Client: The target is the bacterial glycine cleavage system H protein: MTNKVIKNLYYTKSDEWLKVEDDMGTVGITDYAQDQLGDIVYLEKIKKGKKLKQGEALTTIESVKAVSDVNTPVSGEVIEVNEKVMEDTSIINKEPYGEGWIAKINIDNKDELKKLMNNQEYSEYRKE

The starting nanobody is: EVQLVESGGGLVQAGGSLRLSCVASGINSGLPFAAWYRQPPGNERDWVATIYRTRTYYADSVKGRFTVSRDNAKNTLYLQMNSLEPEDTATYYCWDLSRKIWGQGTLVTVSS

Folding the sequences together gives this model.
């Protein structure tokens, strides 16, 4: 059985999702990613105002199984960090597409969305 | 250079117990984020247990039977394995998640 993949999101090959609302992008990790990582125990602190280029590490997730980077799907500036997730990282495991979002980014360049996958492309990419 | 060396493996009857040790050399900070993995013969390496600071986590297959612990003064990670079953037969590896360093492994064989 394949992990859940949500319509109307953009996806990266490193298993991040992006929800775009005007010039704001909400970033999290996919259901596949949280399933592979197992219980998440730590998320590196993210500074509001941090500026990132597409593909650059937004933060680092530590789980019972692995330490992995969370890469930004788009270039932009961090305008919001999910403080609930910082206090209780298990929310990412429980609701990776919902309350488990990690950061919101003010998107610099929407042309970069062309490099990302839609839900169908991501589902095909992650077929085992 | 940090090195991890496992010991305590051997042959044990089903229902028996073993205590594995993983000694870290080349560090003074202990193993605050470390895990045990095991590789059954002919299979891939499977996660067993993790210690993160003061919290412990276990795979469902070992919960209630295995206990991970740490002695920072000795830079040693332990795995207490009770009520062993033949399916626990594997090479057991220590894994430092922070430094991404594996130990060399210690073989545990559980006979019926």
């Amino acid at each position: 059985m394949t992990n859940k993949v949500i319509k109307n999101l953009y996806y990266t090959k490193s298993d991040e999702w992006l929800k775009v609302e005007d010039d704001m992008g909400t970033v999290g990790i996919t259901d596949y990613a949280q399933d592979q990582l197992g219980d998440i125990v730590y998320l590196e602190k993210i500074k509001k105002g941090k500026k990132l280029k597409q593909g650059e590490a937004l933060t680092t997730i530590e789980s019972v199984k692995a330490v992995s980077d969370v890469n930004t799907p788009v270039s932009g500036e961090v305008i919001e960090v999910n403080e609930k997730v910082m206090e209780d990282t298990s929310i990412i495991n429980k609701e990776p597409y919902g309350e488990g979002w990690i950061a919101k980014i003010n998107i610099d360049n929407k042309d970069e969305l062309k490099k990302l996958m839609n839900n169908q492309e991501y589902s095909e990419y992650r077929k085992e | 250079e940090v090195q991890l060396v496992e010991s305590g493996g051997g042959l044990v009857q089903a229902g028996g117990s073993l205590r594995l040790s993983c000694v870290a050399s080349g560090i003074n900070s202990g193993l605050p984020f470390a895990a045990w993995y095991r590789q059954p013969p002919g299979n891939e390496r499977d996660w067993v247990a993790t210690i993160y600071r003061t919290r412990t986590y276990y795979a469902d297959s070992v919960k209630g039977r295995f206990t991970v612990s740490r002695d920072n003064a000795k830079n040693t990670l332990y795995l207490q394995m009770n009520s062993l079953e033949p399916e626990d037969t594997a090479t057991y590896y220590c894994w430092d998640l922070s430094r991404k360093i594996w130990g060399q492994g210690t073989l545990v064989t559980v006979s019926s």

Consultant: All structures and binding effects discussed here are inferred by computation, not measured.

Client: What does T50->W do, in CDR2 of the sequentially numbered nanobody?

Consultant: Predicted binding is greatly reduced. T50 rests against the target's V64 and hydrogen-bonds to its backbone. Tryptophan lacks that hydroxyl and is probably too bulky for the space, and the nanobody is left without a reliable binding mode.

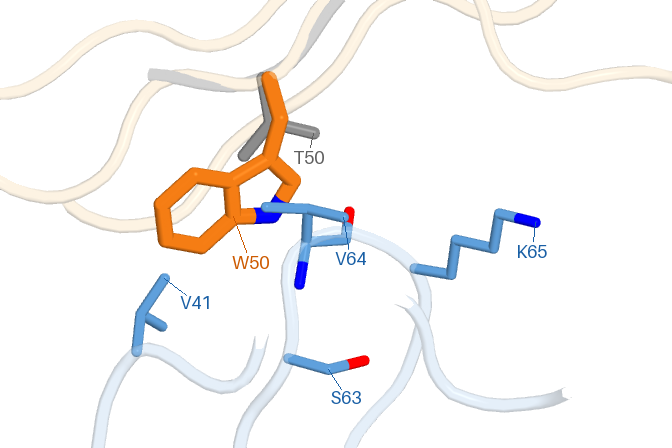
T50->W is overlaid on the parent's pose, with the old side chain gray, the new one orange and target V41, S63, V64 and K65 blue. Throughout, dashed lines are the polar contacts of just the one model drawn; the description keeps to bonds found in a majority of the models.

Client: And Y57->L, also in CDR2?

Consultant: That design is a much poorer predicted binder. Y57 covers two hydrophobic target residues, V41 and V64, but with leucine no convincing complex emerges. Leucine is hydrophobic too, so the ring's shape or reach may matter.

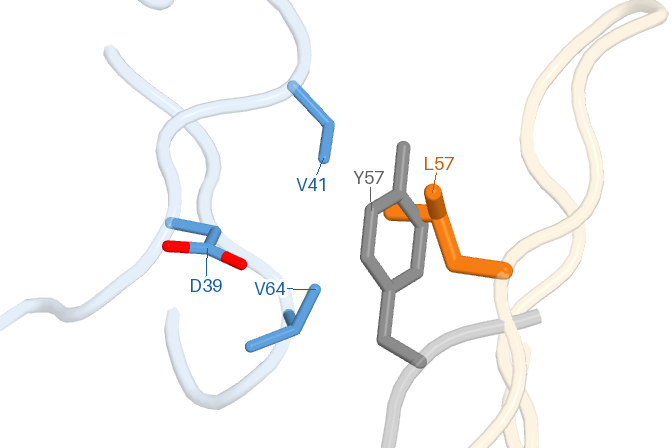
Y57->L is shown with target D39, V41 and V64.

Client: What about F33->Y/Y57->R/L97->I, one mutation in each CDR?

Consultant: The calculation strongly disfavors it. In the parent sequence, F33 touches target V41, E62 and V67, Y57 covers the two valines, and L97 lies against target K65 and A66. The new design cannot be placed with confidence. A charge beside the valines is a plausible problem, but the three effects cannot be separated.

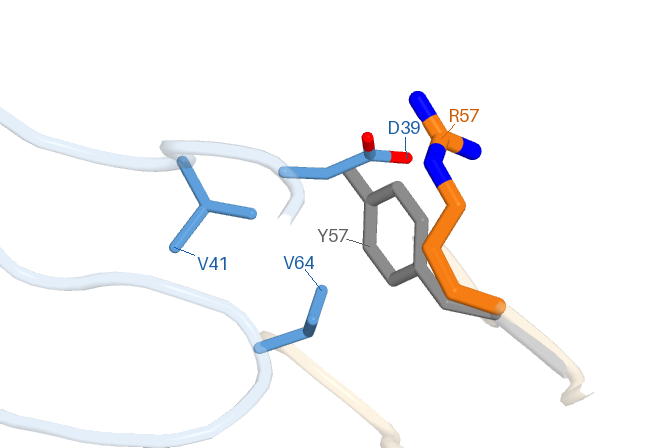
Y57->R is overlaid on the parent's pose near target D39, V41 and V64.

Client: How does S98->R in CDR3 fare?

Consultant: It is a predicted gain. Serine makes no lasting contact, whereas the long, positive arginine reaches the target's E62 and forms a salt bridge, the likely source of the benefit. The binder's Y57 also picks up a contact with target D39. This design becomes the parent sequence.

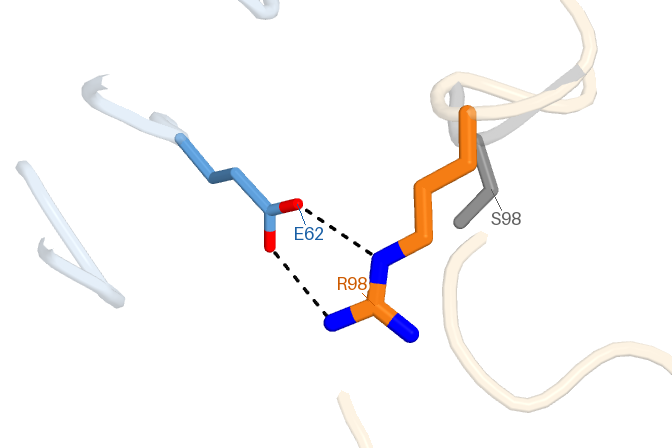
S98->R is shown with target E62.

Client: What happens with Y57->W/R98->K/K100->F, across CDR2 and CDR3?

Consultant: A large predicted loss. The mutations enlarge the ring beside target D39, V41 and V64, shorten the partner of target E62, and replace a lysine that only grazes target V67. No dependable pose remains, and no single mutation can be blamed from this design.

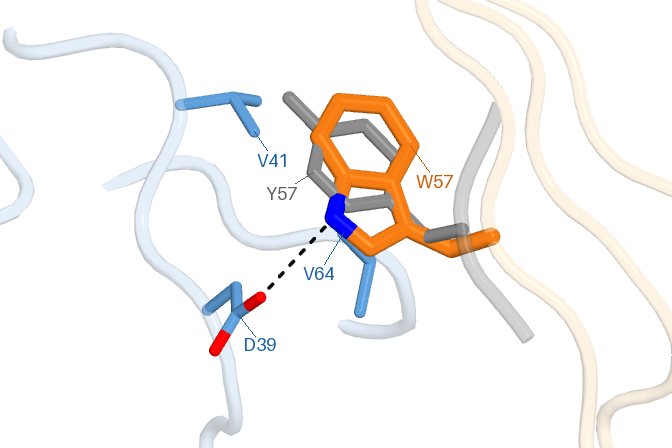
Y57->W appears beside target D39, V41 and V64.

Client: And F33->V/L97->G/R98->Y, in CDR1 and CDR3?

Consultant: Together they are predicted to be very damaging. The side chain against target V41 and E62 shrinks, the one against K65 and A66 disappears, and the charge paired with E62 goes. Those combined losses may be why the nanobody finds no clear position.

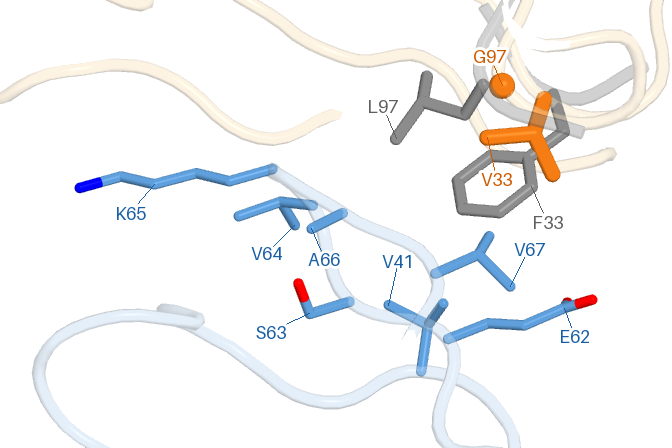
F33->V/L97->G is overlaid on the parent's pose with target V41 and E62 through V67.

Client: What if the only mutation is L97->N?

Consultant: Predicted binding is sharply reduced. Leucine offers a nonpolar surface to target K65 and A66, while asparagine, similar in size but polar, yields no trustworthy complex. This suggests that the spot prefers hydrocarbon, which suits alanine's methyl group and lysine's aliphatic stem.

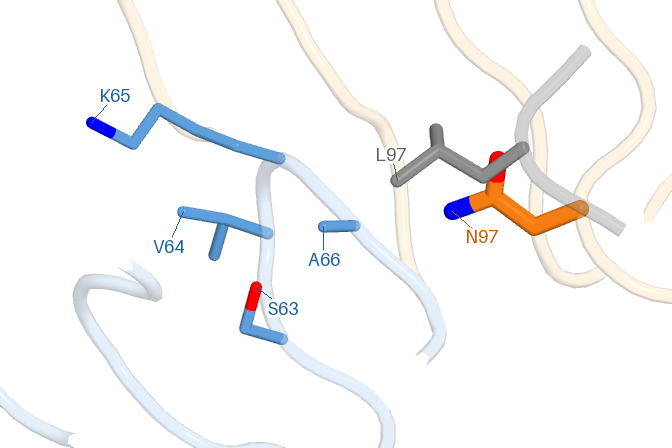
L97->N is shown with target S63, V64, K65 and A66.

Client: How about R98->G?

Consultant: It is a poorer predicted binder. Glycine gives up the salt bridge to target E62, and the binder's Y57 loses its contact with target D39. Both arrived with arginine, which supports the view that its reach and charge are useful.

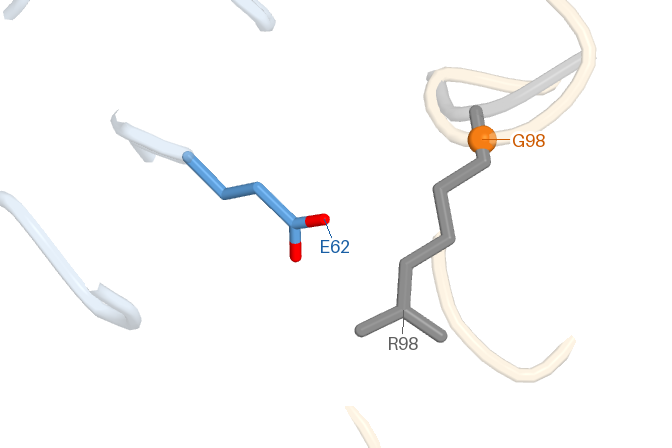
R98->G appears beside target E62.

Client: What does R55->K do in CDR2?

Consultant: Predicted binding is essentially unchanged. R55 only brushes target V41, and lysine has no persistent contact, so little seems to be at stake in this exchange of positive residues. The parent sequence keeps R55.

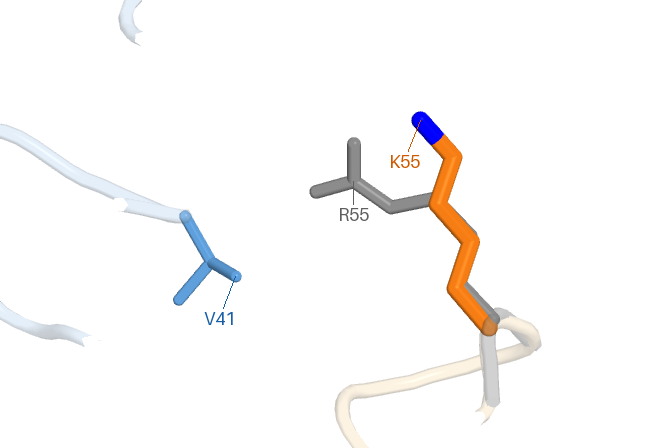
R55->K is shown with target V41.

Client: And Y57->F?

Consultant: This one is favored by the calculation. Phenylalanine touches the same target residues, D39, V41 and V64, so the contacts alone do not explain the gain. Possibly a ring without a hydroxyl is easier to bury against the valines. F57 joins R98 in the parent sequence.

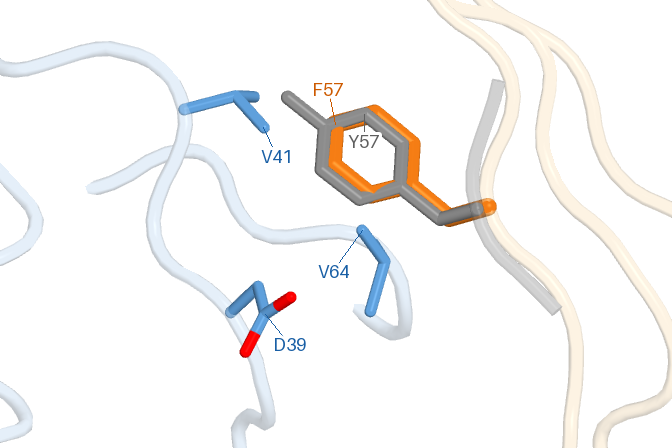
Y57->F is shown with target D39, V41 and V64.

Client: Back in CDR3, what about L97->V?

Consultant: It brings a predicted loss. Leucine contacts both K65 and A66 of the target, while valine retains only A66. It is still nonpolar but one carbon shorter, and apparently falls short of K65 in this setting.

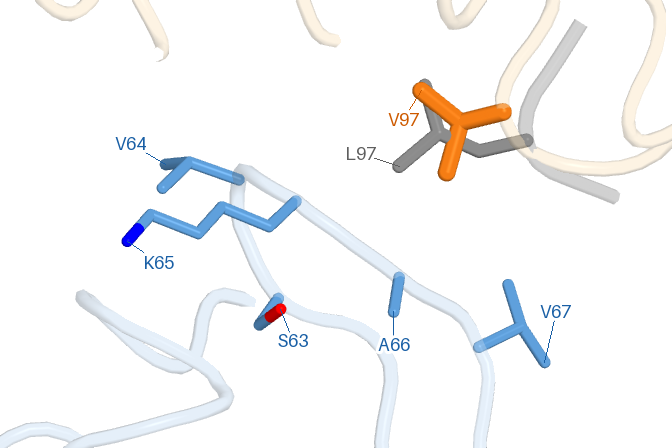
L97->V appears with target S63 through V67.

Client: How does F57->M compare with the parent sequence?

Consultant: It is a far poorer predicted binder. The ring lying on target D39, V41 and V64 becomes a flexible chain, and the complex is no longer well defined. Taken with the leucine result, this points to a need for a flat, rigid aromatic face.

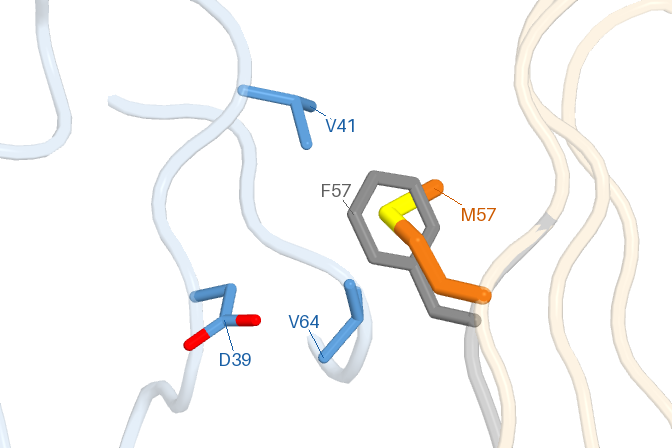
F57->M is shown beside target D39, V41 and V64.

Client: What about R98->K on its own?

Consultant: Predicted binding is reduced. Lysine still forms the salt bridge and lies against target E62, so no lost contact accounts for it. Arginine's broad guanidinium group may simply pair with the carboxylate in a better geometry.

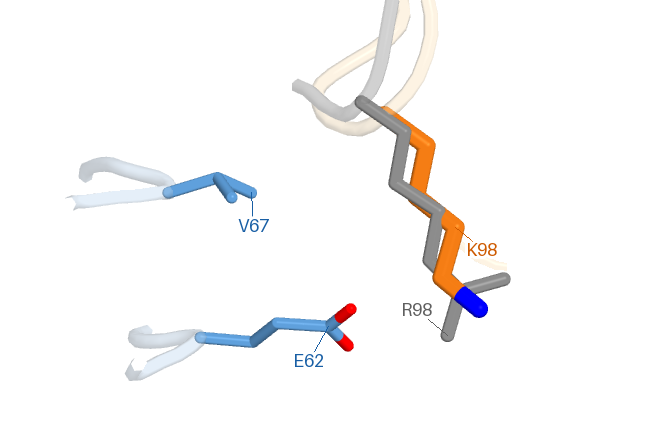
R98->K is shown with target E62 and V67.

Client: And F33->N/A34->M/L97->V, with two mutations in CDR1 and one in CDR3?

Consultant: Predicted binding is improved, and all three enter the parent sequence. F33 lay against target V41, E62 and S63. N33 gives up V41 but hydrogen-bonds to E62 and to the backbone of S63. Residue 34 has no stable target contact before or after, and V97 here reaches both K65 and A66, as leucine did. The hydrogen bond to the target's K65 backbone passes from the binder's framework Y37 to W95 in CDR3.

The new polar bonds are an attractive explanation, but no mutation can take sole credit. Since L97->V alone is disfavored, the other mutations seem either to outweigh its cost or to change its fit.

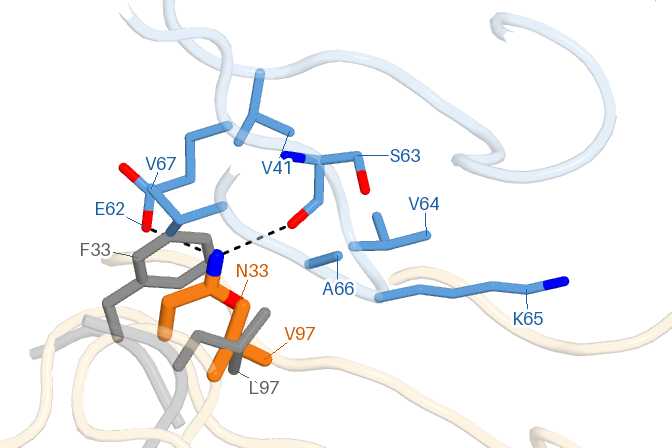
F33->N/L97->V is shown with target V41 and E62 through V67.

Client: From there, what does V97->I do?

Consultant: It is strongly disfavored by the calculation. Isoleucine keeps target K65 and A66 and adds V64. The binder's Y37 also regains its bond to the K65 backbone, and its K100 meets target V67. These contacts do not explain the loss, and they show that touching more of the target need not help.

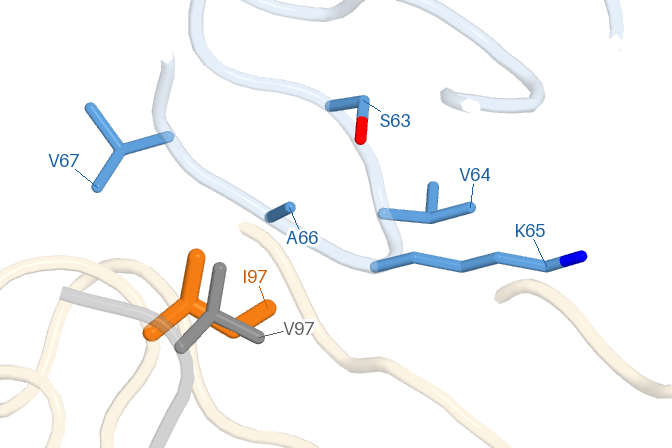
V97->I appears with target S63 through V67.

Client: What about Y52->M in CDR2?

Consultant: That is predicted to be highly damaging. Y52 sits against target V41, and with methionine the nanobody has no credible placement. As at position 57, a flexible chain may be a poor substitute for a ring, although only this replacement is available to judge by.

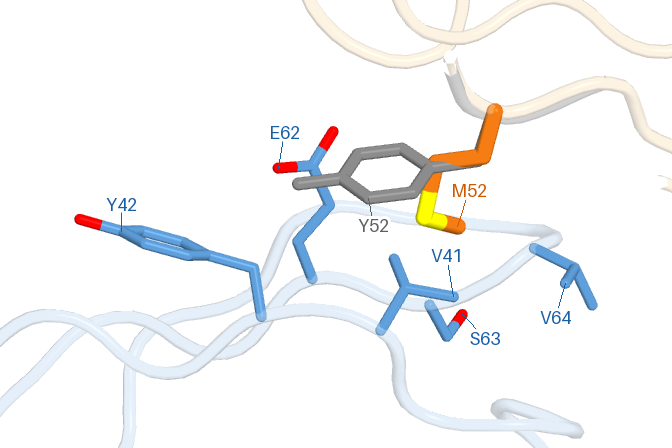
Y52->M is overlaid on the parent's pose near target V41, Y42, E62, S63 and V64.

Client: How does T50->N fare?

Consultant: The predicted loss is large. Asparagine still touches target V64 but lacks threonine's hydrogen bond to its backbone. The binder's W47 and W95 both lose hold of target K65, although Y52 gains a contact with target Y42. Alongside the tryptophan result, this suggests that the site needs a small side chain with a precisely placed hydroxyl.

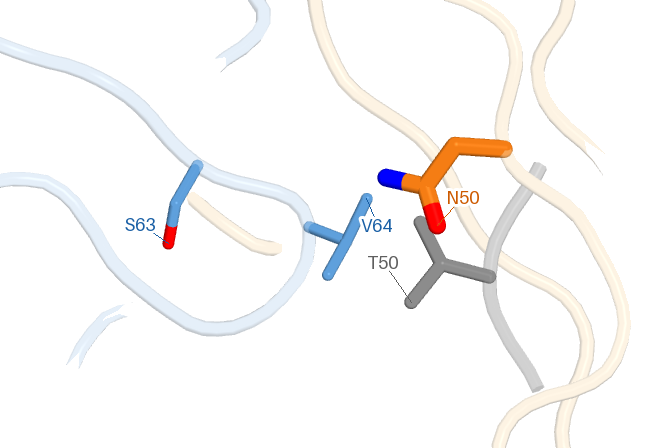
T50->N is shown with target S63 and V64.

Client: And N33->I in CDR1?

Consultant: It makes a much poorer predicted binder. Isoleucine cannot form the side-chain hydrogen bonds to target E62 and S63, and only skims them and the nearby V41 and V64. The binder's V97 also loses target K65. Asparagine's polar bonds therefore appear important in this parent sequence.

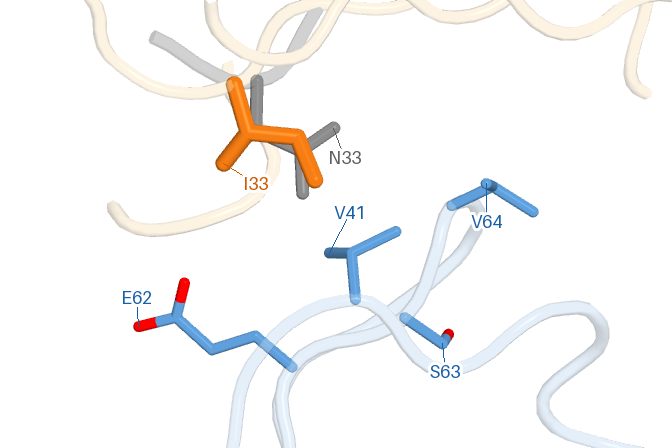
N33->I appears with target V41, E62, S63 and V64.

Client: Which design comes out best overall?

Consultant: The one carrying F33->N/A34->M/Y57->F/L97->V/S98->R. It is a far better predicted binder than the starting nanobody, with a confidently modelled interface. Its sequence is: EVQLVESGGGLVQAGGSLRLSCVASGINSGLPNMAWYRQPPGNERDWVATIYRTRTFYADSVKGRFTVSRDNAKNTLYLQMNSLEPEDTATYYCWDVRRKIWGQGTLVTVSS

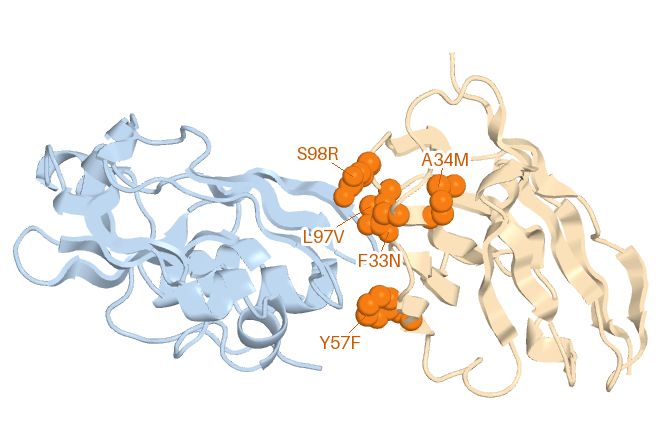
The final complex shows the target in pale blue and the binder in pale orange, with side chains that differ from the start as orange spheres.

Client: So what does this target want from a binder?

Consultant: The predictions favor aromatic cover for the target's V41 and V64, with polar bonds along the stretch from E62 to K65. The binder supplies that cover through Y52 on V41, F57 on both valines and D39, and framework W47 on V64 and K65. Its T50 and W95 hydrogen-bond to the backbone of V64 and K65 respectively, though the roles of W47 and W95 rest on modelled contacts alone. Target E62 is best served by arginine at binder position 98 and, in the company of M34 and V97, by asparagine at 33, which also bonds to the S63 backbone. Position 97 needs a closely fitting nonpolar side chain against target K65 and A66: leucine with the original CDR1, or valine alongside N33 and M34.

The predictions argue against trading the rings at 52 and 57 for nonaromatic chains, placing tryptophan or asparagine at 50, or putting isoleucine at 33 or asparagine at 97. Even conservative changes, such as lysine at 98 or isoleucine at 97, are predicted to be damaging.